# Editing a nanobody against prophage integrase IntA

The target is prophage integrase IntA from Pseudidiomarina, possibly a single domain of it.

Target sequence: MPRNTKPLSAREVSEAKPKDKEYNLSDGQGLHLRVKPSGKRVWIFNYFEPFTKRRRNLTLGTFPDLSLALAREKRQQNRELLAQDIDPISHRDEQFETKRAAANNTFKAGRV

Starting nanobody, numbered sequentially along the chain: EVQLVESGGGLVQPGGSLRLSCAASDYTFSSYSFGWYRQAPGKGREFVAAILRSGQTLYADSVKGRFTISRDNSKNTVYLQMNSLRAEDTAVYYCAAERYGKSGELYWGQGTQVTVSS

Predicted complex (target, then binder):
Amino acid sequence: MPRNTKPLSAREVSEAKPKDKEYNLSDGQGLHLRVKPSGKRVWIFNYFEPFTKRRRNLTLGTFPDLSLALAREKRQQNRELLAQDIDPISHRDEQFETKRAAANNTFKAGRV
Amino acid sequence: EVQLVESGGGLVQPGGSLRLSCAASDYTFSSYSFGWYRQAPGKGREFVAAILRSGQTLYADSVKGRFTISRDNSKNTVYLQMNSLRAEDTAVYYCAAERYGKSGELYWGQGTQVTVSS
């Protein structure tokens, strides 16, 4: 069955209940709320990797720390990266490496 | 449409290095993303590395840390630096190009053989 593309309401997000297996609620344009059996609710951005066209999942954050409105903003930011031919996961990894190198207190230690 | 010519393949010992080149003939070189695929005898073609129009690079897990893709827009050339080569890297290596915004449409070179053997 194709996914429902109807946007989520804030109520649907807040009232999503865990089931025996994890499931996803789609907000459209790649944004999903993943509800784990533990009750944890995680925002996922699903997209096609540039060049290879394989599907990738990028974790954006957890509800309620990341609201529906903020998740949608992050979806839009990642869609803008894709429009510029920038892979969102690789972009995040590059930013993480920059922060890790700076945190190690080593001047210009990171390469790549 | 772009034409791609690979070079730099050959026979190398395990642990050795090779640099592959892919010369592109299109005046709009900067409008393409490029990549390398490889095909070993009896196997399907597999992704190796890509360099996107943005300059960002992607790698297959099997080559991360050993291979580096790069591009020189002034020479209309894409490179694949292959270090720490292993027998399982033996394959025909194909350069591929995708025009920005055209999903699924790849242009291919004719390939260059890389053989890693004692």
């Amino acid at each position: 069955m194709p996914r429902n593309t109807k946007p989520l309401s804030a109520r649907e997000v807040s009232e999503a209940k865990p089931k025996d297996k994890e499931y996803n609620l789609s907000d459209g344009q790649g944004l999903h709320l993943r509800v784990k059996p533990s009750g944890k609710r995680v925002w996922i951005f699903n997209y096609f990797e540039p060049f290879t066209k394989r599907r990738r999942n990028l974790t954006l954050g957890t509800f309620p720390d990341l609201s529906l409105a903020l998740a949608r903003e992050k979806r839009q930011q990642n869609r803008e990266l894709l429009a510029q031919d920038i892979d969102p996961i690789s972009h995040r990894d590059e930013q993480f490496e920059t922060k890790r190198a700076a945190a190690n207190n080593t001047f210009k230690a990171g390469r790549v | 449409e772009v034409q791609l010519v690979e070079s730099g393949g050959g026979l190398v010992q395990p642990g050795g290095s090779l640099r592959l080149s892919c010369a592109a003939s299109d005046y709009t070189f900067s409008s393409y993303s490029f990549g390398w695929y490889r095909q070993a005898p009896g196997k399907g073609r597999e992704f190796v590395a890509a360099i996107l129009r943005s300059g960002q690079t992607l790698y297959a897990d099997s080559v991360k840390g050993r291979f580096t893709i790069s591009r020189d827009n002034s020479k209309n050339t894409v490179y694949l630096q292959m270090n720490s080569l292993r027998a399982e890297d033996t394959a025909v290596y194909y350069c591929a190009a995708e025009r920005y915004g055209k999903s699924g449409e790849l242009y291919w070179g004719q390939g260059t053989q890389v053989t890693v053997s004692s």

All structures and changes in binding described here are computed, and none has been checked by experiment.

## Mutant 1: L52N+S54R+Y100L

The starting nanobody is the first template. Its CDR2 Leu52 rests against target Pro50 and Asp85, while Ser54 hydrogen-bonds to the Asp85 backbone. Tyr100 in CDR3 also touches Asp85 and bonds to the backbone of target Ala83.

The mutant is a much poorer predicted binder, with no reliable docked structure. Disturbing three contacts around Asp85 at once may be too much, and the template stays.

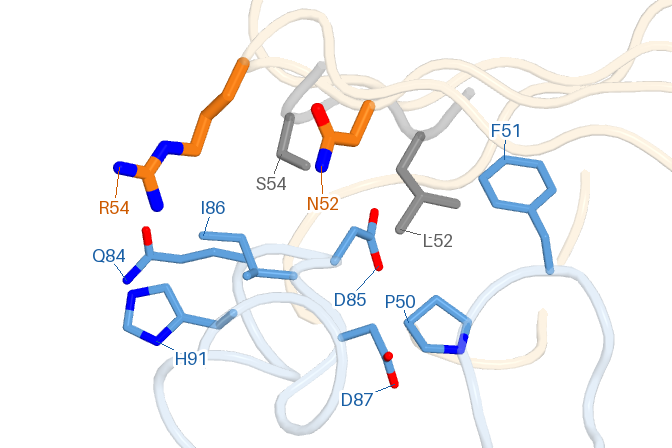
L52N and S54R near target Pro50 and Asp85, with old side chains gray, new ones orange and target residues blue. Dashes in these pictures mark polar contacts in a single prediction; only those that persist from model to model count as bonds in the text.

## Mutant 2: G35A+L52G+L58F

Binder Gly35 in CDR1 grazes target Phe51. In CDR2, Leu52 covers target Pro50 and Asp85, and Leu58 lies against target Glu49 and Asp87.

This comes out far behind in the prediction and has no dependable pose. Glycine removes the whole Leu52 side chain, which plausibly leaves a gap, though the other edits may contribute.

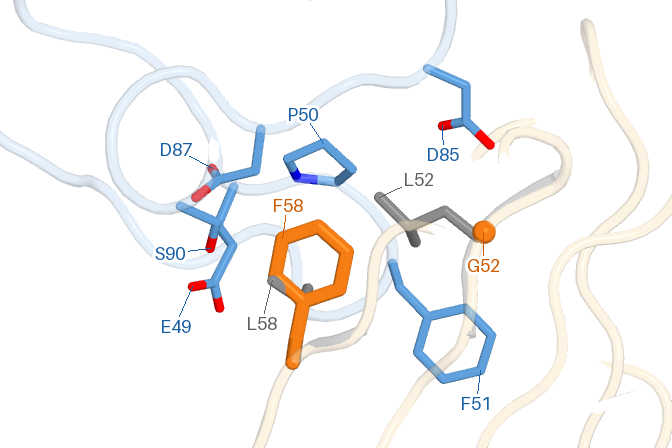
L58F and L52G overlaid on the template's pose, near target Glu49, Pro50, Asp85 and Asp87.

## Mutant 3: F34Y+L58V+L106K

Binder Phe34 in CDR1 has only marginal contact with target Phe51, whereas Leu106 in CDR3 sits against that ring. Leu58 spans target Glu49 and Asp87.

The predicted effect is strongly negative, and no binding mode can be trusted. Valine may be too short at 58, and lysine is a questionable neighbor for a hydrophobic ring. Position 34 usually faces the nanobody core, where an added hydroxyl could also be costly.

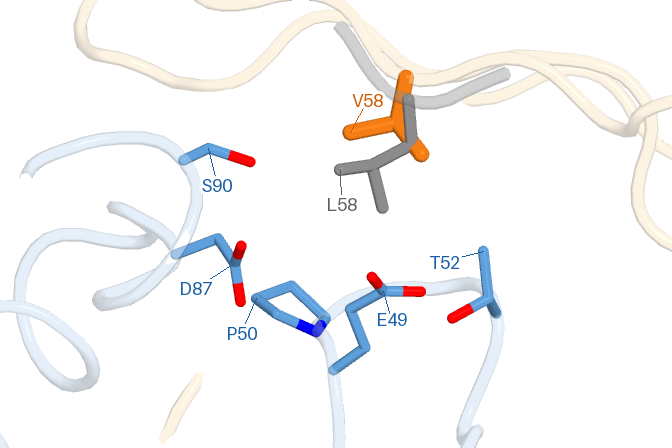
L58V beside target Glu49, Pro50 and Asp87.

## Mutant 4: S54T+L58F+L106I

Binder Ser54 bonds to the target Asp85 backbone, Leu58 contacts target Glu49 and Asp87, and Leu106 touches target Phe51.

The calculation puts this about level with the template, which is retained. Phe58 keeps both of leucine's partners, so a ring can fit here. Thr54 only brushes the target, and Ile106 has no stable contact. Binder Phe47 loses target Phe51, and Leu52 loses Asp85.

Binder Arg53 trades its bond to Asp85 for one to the target Gln84 backbone, and binder Ser103 gains a hydrogen bond to target Lys53. Gains and losses seem to cancel.

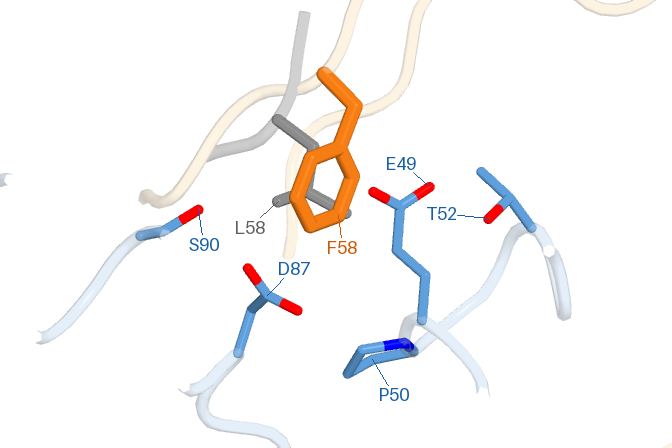
L58F beside target Glu49, Thr52 and Asp87.

## Mutant 5: F34Y+Q56K

Binder Phe34 skims target Phe51. Gln56 in CDR2 lies along target Ile86, Asp87 and Ser90 and hydrogen-bonds to the Asp87 backbone.

The pair is heavily disfavored by the calculation and yields no credible complex. Lysine might seem suited to an acidic neighborhood, but glutamine's bond is to the backbone, and a long charged chain may not reproduce it. Tyr34 is also a suspect, as in mutant 3.

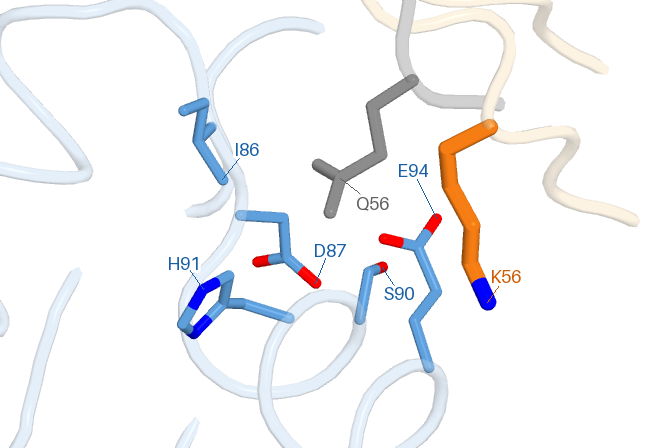
Q56K near target Ile86, Asp87 and Ser90.

## Mutant 6: R53Y+S54H+L106I

Binder Arg53 in CDR2 uses its backbone to bond to target Asp85, and Ser54 bonds to that residue's backbone. Leu106 contacts target Phe51.

The mutant is far inferior by the score, without a well-defined pose. Mutant 4 accommodated Ile106, so suspicion falls on the two new rings, which may crowd the close approach of CDR2 to Asp85.

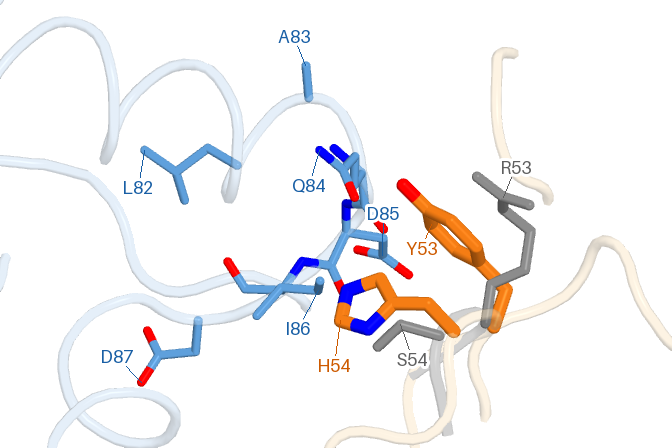
R53Y and S54H overlaid on the template's pose, near target Gln84, Asp85 and Ile86.

## Mutant 7: A50L+L58F

Binder Ala50, at the start of CDR2, sits against target Phe51. Leu58 meets target Glu49 and Asp87.

This is a far poorer predicted binder, and its placement is unresolved. Since Phe58 fitted in mutant 4, Leu50 is the likelier problem. Alanine's small size probably leaves the room that the Phe51 ring needs.

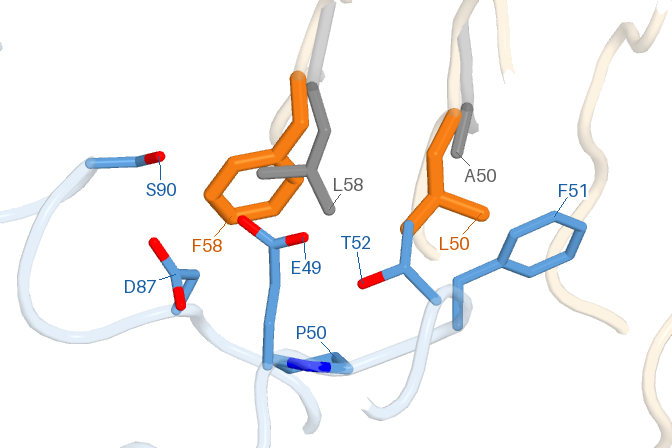
L58F and A50L overlaid on the template's pose, near target Glu49, Phe51 and Asp87.

## Mutant 8: S33T+L52H+S54F

Binder Ser33 in CDR1 touches target Phe51 and hydrogen-bonds to target Asp85. Leu52 and Ser54 also contact Asp85, with Leu52 reaching target Pro50 too.

The prediction places it well behind, with no convincing arrangement. Phe54 cannot form a side-chain hydrogen bond, and the three edits together may overfill the space around Asp85.

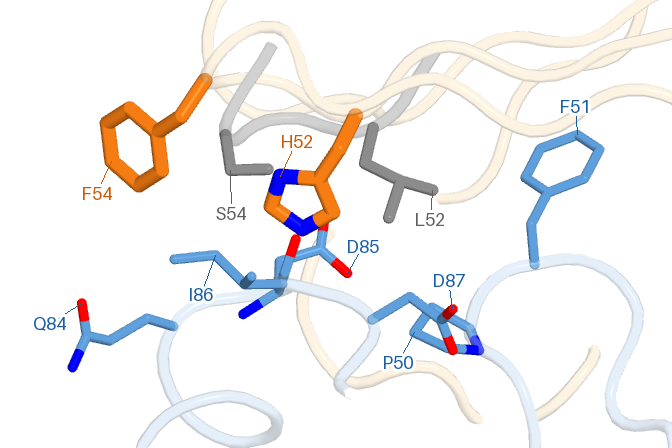
S54F and L52H overlaid on the template's pose, near target Pro50, Phe51 and Asp85.

## Mutant 9: L58Y+S103Y

Binder Leu58 rests on target Glu49 and Asp87, while Ser103 in CDR3 just reaches target Lys53.

The predicted effect is sharply negative, and the docking is unreliable. Tyr58 differs from the tolerated phenylalanine by only a hydroxyl. Either that group fits badly between the acidic residues or the bulk at 103 interferes, and this pair cannot tell us which.

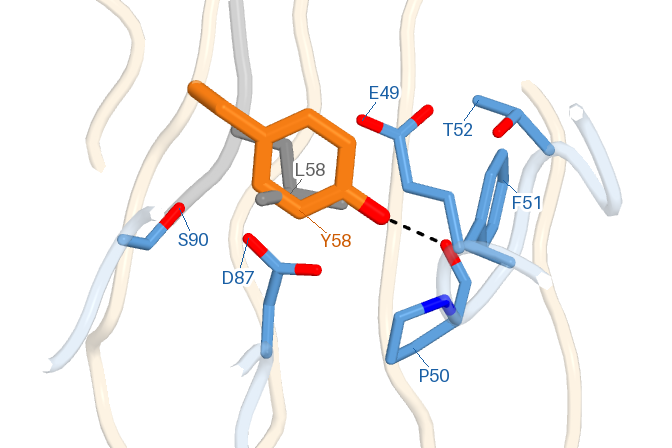
L58Y beside target Glu49, Thr52 and Asp87.

## Mutant 10: Q56S+A96M+L106W

Binder Gln56 touches target Ile86, Asp87 and Ser90 and bonds to the Asp87 backbone. In CDR3, Ala96 grazes target Phe51 and Leu106 leans on it.

Predicted binding is essentially unchanged, so the template stays. Ser56 keeps the Ile86 contact and the backbone bond, and binder Thr57 gains a hydrogen bond from its backbone to target Ser90. Met96 now reaches Phe51, but Trp106 has no lasting contact, which may offset the gains.

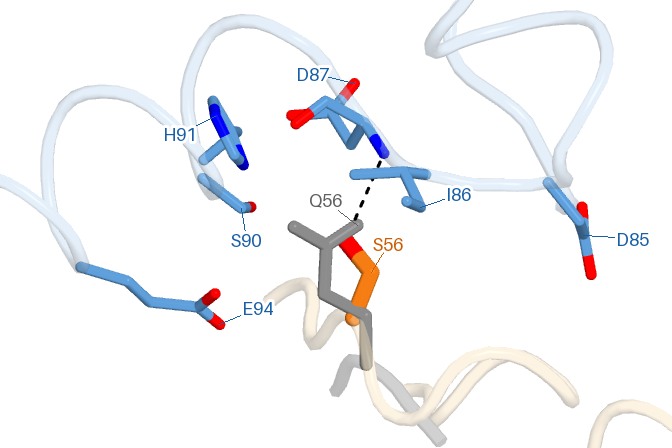
Q56S near target Ile86, Asp87 and Ser90.

## Mutant 11: F34Y+S54D+L58V

Binder Phe34 lightly contacts target Phe51, Ser54 bonds to the target Asp85 backbone, and Leu58 covers target Glu49 and Asp87.

The calculation strongly disfavors this mutant and settles on no pose. Asp54 would bring negative charge close to target Asp85 and Asp87. However, Tyr34 and Val58 also appeared in mutant 3, so repulsion is only one candidate.

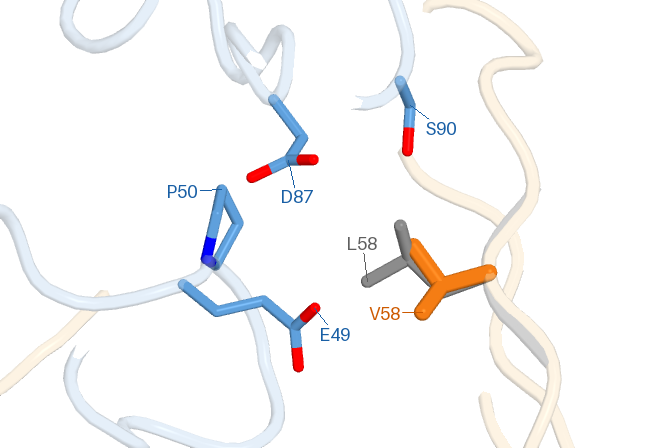
L58V overlaid on the template's pose, near target Glu49 and Asp87.

## Mutant 12: S33Y+F34W+L52W

Binder Ser33 contacts target Phe51 and Asp85, Phe34 is at the fringe of Phe51, and Leu52 lies on target Pro50 and Asp85.

By the score this is much inferior, with no trustworthy complex. All three side chains grow, so crowding at the interface or within the nanobody is a reasonable guess.

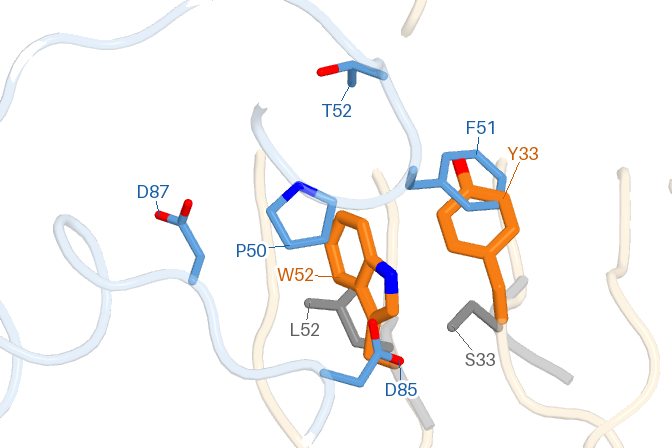
L52W and S33Y overlaid on the template's pose, near target Pro50, Phe51 and Asp85.

## Mutant 13: F34I+G35D+L52D

Binder Phe34 and Gly35 both skim target Phe51, and Leu52 sits against target Pro50 and Asp85.

It comes out far behind in the prediction, again lacking a reliable pose. Asp35 would put a charge beside a hydrophobic ring, and Asp52 would face another carboxylate. Either could be costly.

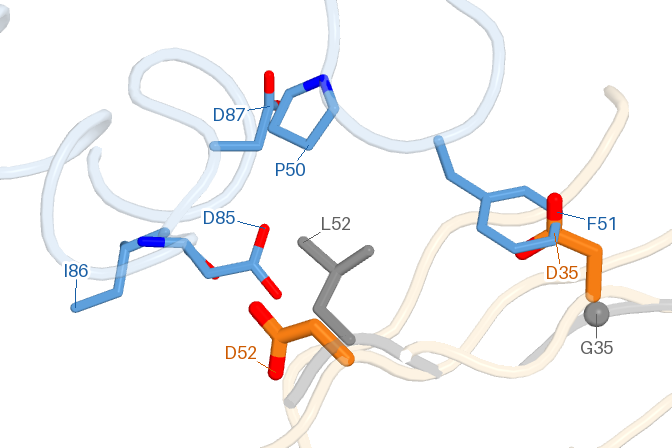
L52D and G35D overlaid on the template's pose, near target Pro50, Phe51 and Asp85.

## Mutant 14: L52Y+E98F+L106T

Binder Leu52 contacts target Pro50 and Asp85. Glu98 in CDR3 forms a salt bridge with target Lys53 and, like Leu106, touches target Phe51.

The mutant is a poorer predicted binder and docks in a shifted position. Tyr52 hydrogen-bonds to target Glu49 and touches Phe51, Asp85 and Asp87. Phe98 meets target Pro50, Phe51 and Asp85, while Thr106 has no steady partner.

Binder Tyr37 and Arg53 gain bonds to the target backbone, but the salt bridge disappears, as do the original bonds from binder Arg53, Ser54 and Gln56 to Asp85 and Asp87. The new contacts apparently cannot replace that polar network, and the template remains the starting nanobody.

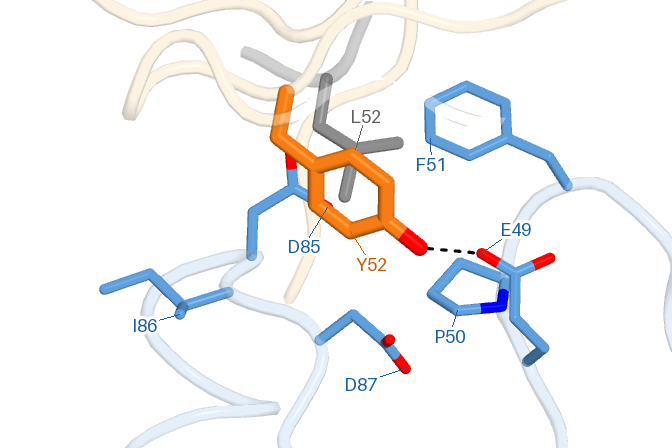
L52Y among target Glu49, Phe51, Asp85 and Asp87.

## Mutant 15: F34M+Q56S

Binder Phe34 grazes target Phe51. Gln56 runs along target Ile86, Asp87 and Ser90, bonding to the Asp87 backbone.

This pair is favored by the calculation and becomes the template. Met34 still only skims Phe51. Ser56 keeps the Ile86 contact and the Asp87 bond, and the binder Thr57 backbone bonds to target Ser90.

That new bond also appeared in mutant 10, suggesting that a shorter residue at 56 lets CDR2 approach the helix carrying Ser90. Mutant 10 was neutral overall, though, so Met34 may share the credit.

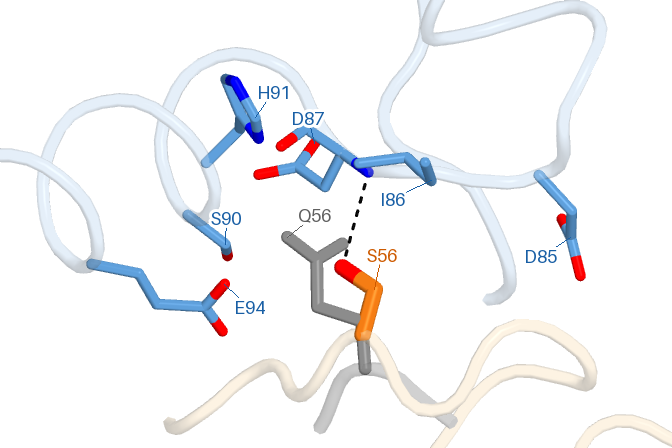
Q56S beside target Ile86, Asp87 and Ser90.

## Mutant 16: S56K+E98V

In the new template, binder Ser56 touches target Ile86 and bonds to the Asp87 backbone. Glu98 contacts target Phe51 and pairs with target Lys53.

The predicted effect is strongly negative, with no dependable structure. Valine cannot form the salt bridge, and lysine at 56 may disrupt the backbone bond, as suspected in mutant 5.

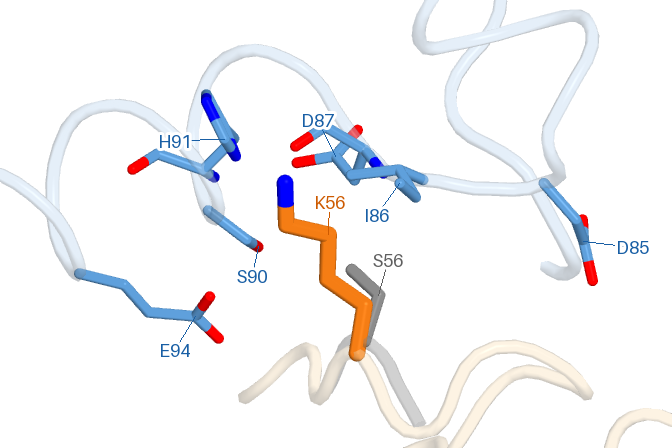
S56K overlaid on the template's pose, near target Ile86, Asp87 and Ser90.

## Mutant 17: Y100R+K102S+E105K

All three edits are in CDR3. Binder Tyr100 bonds to the target Ala83 backbone and touches target Asp85, while Lys102 and Glu105 have no consistent target contact.

The mutant is a better predicted binder and takes over as the template. None of the new residues holds a steady contact, so direct interactions do not explain the gain. The added positive charge might suit the acidic patch around Asp85, or CDR3 might sit differently.

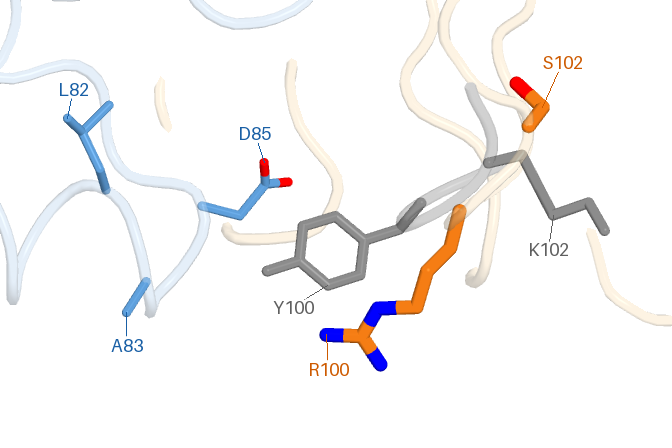
Y100R and K102S, with target Leu82, Ala83 and Asp85.

## Mutant 18: L52I+S56K+A96V

Binder Leu52 rests on target Pro50 and Asp85, Ser56 contacts target Ile86 and the Asp87 backbone, and Ala96 just reaches target Phe51.

This is far inferior by the score, has no credible pose and is not kept. Lys56 again accompanies a large drop, although branching near the backbone at 52 or 96 could also spoil the fit.

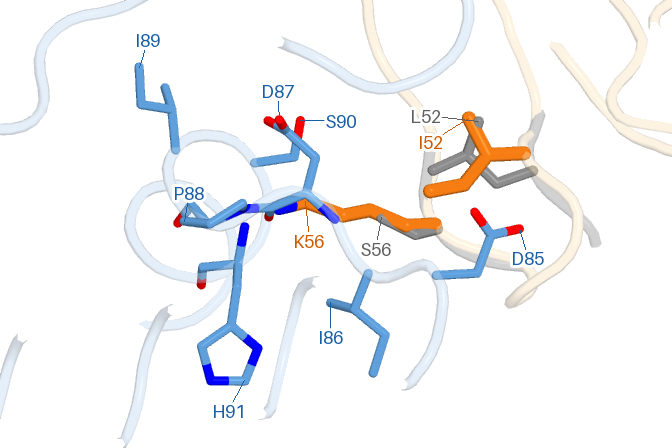
L52I and S56K overlaid on the template's pose, near target Asp85, Ile86 and Asp87.

## What the target wants

The best design is mutant 17, carrying F34M+Q56S+Y100R+K102S+E105K. It is a far better predicted binder than the start, though its modelled interface is only moderately certain.

Final sequence: EVQLVESGGGLVQPGGSLRLSCAASDYTFSSYSMGWYRQAPGKGREFVAAILRSGSTLYADSVKGRFTISRDNSKNTVYLQMNSLRAEDTAVYYCAAERRGSSGKLYWGQGTQVTVSS

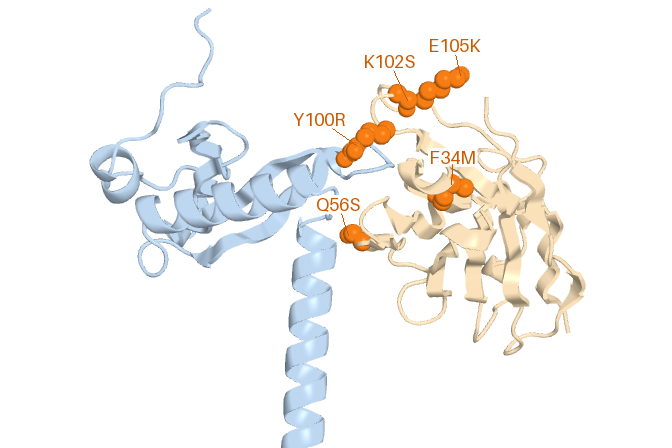
The final complex, with the target pale blue, the binder pale orange and side chains that differ from the start as orange spheres.

The predictions favor a snug pocket around target Phe51. The binder builds it from small Ser33 and Ala50, aromatic framework residues Tyr37 and Phe47, and Leu106 and Glu98 in CDR3. Glu98 also pairs with target Lys53, which argues for keeping an acid there. Position 106 appears more forgiving.

Along target Asp85 to Ser90, they favor short polar side chains and backbone hydrogen bonds. Binder Ser54 and Ser56 bond to the backbones of Asp85 and Asp87, and the Thr57 backbone reaches Ser90. Binder Arg53 holds Asp85 through both a backbone bond and, in the final model, a salt bridge.

Leucine is the preferred binder residue at 52, against target Pro50 and Asp85, since every mutant replacing it falls behind. Position 58 accepts leucine or phenylalanine against target Glu49 and Asp87. Met34 and a more positive CDR3 belong to the favored combinations, with no clear contact to account for them.

The predictions discourage lysine at binder position 56, tyrosine at 34, bulk at 33, 50 or 54, and new acids facing target Phe51 or Asp85. Every mutant combines several edits, so these warnings are inferences about the individual positions.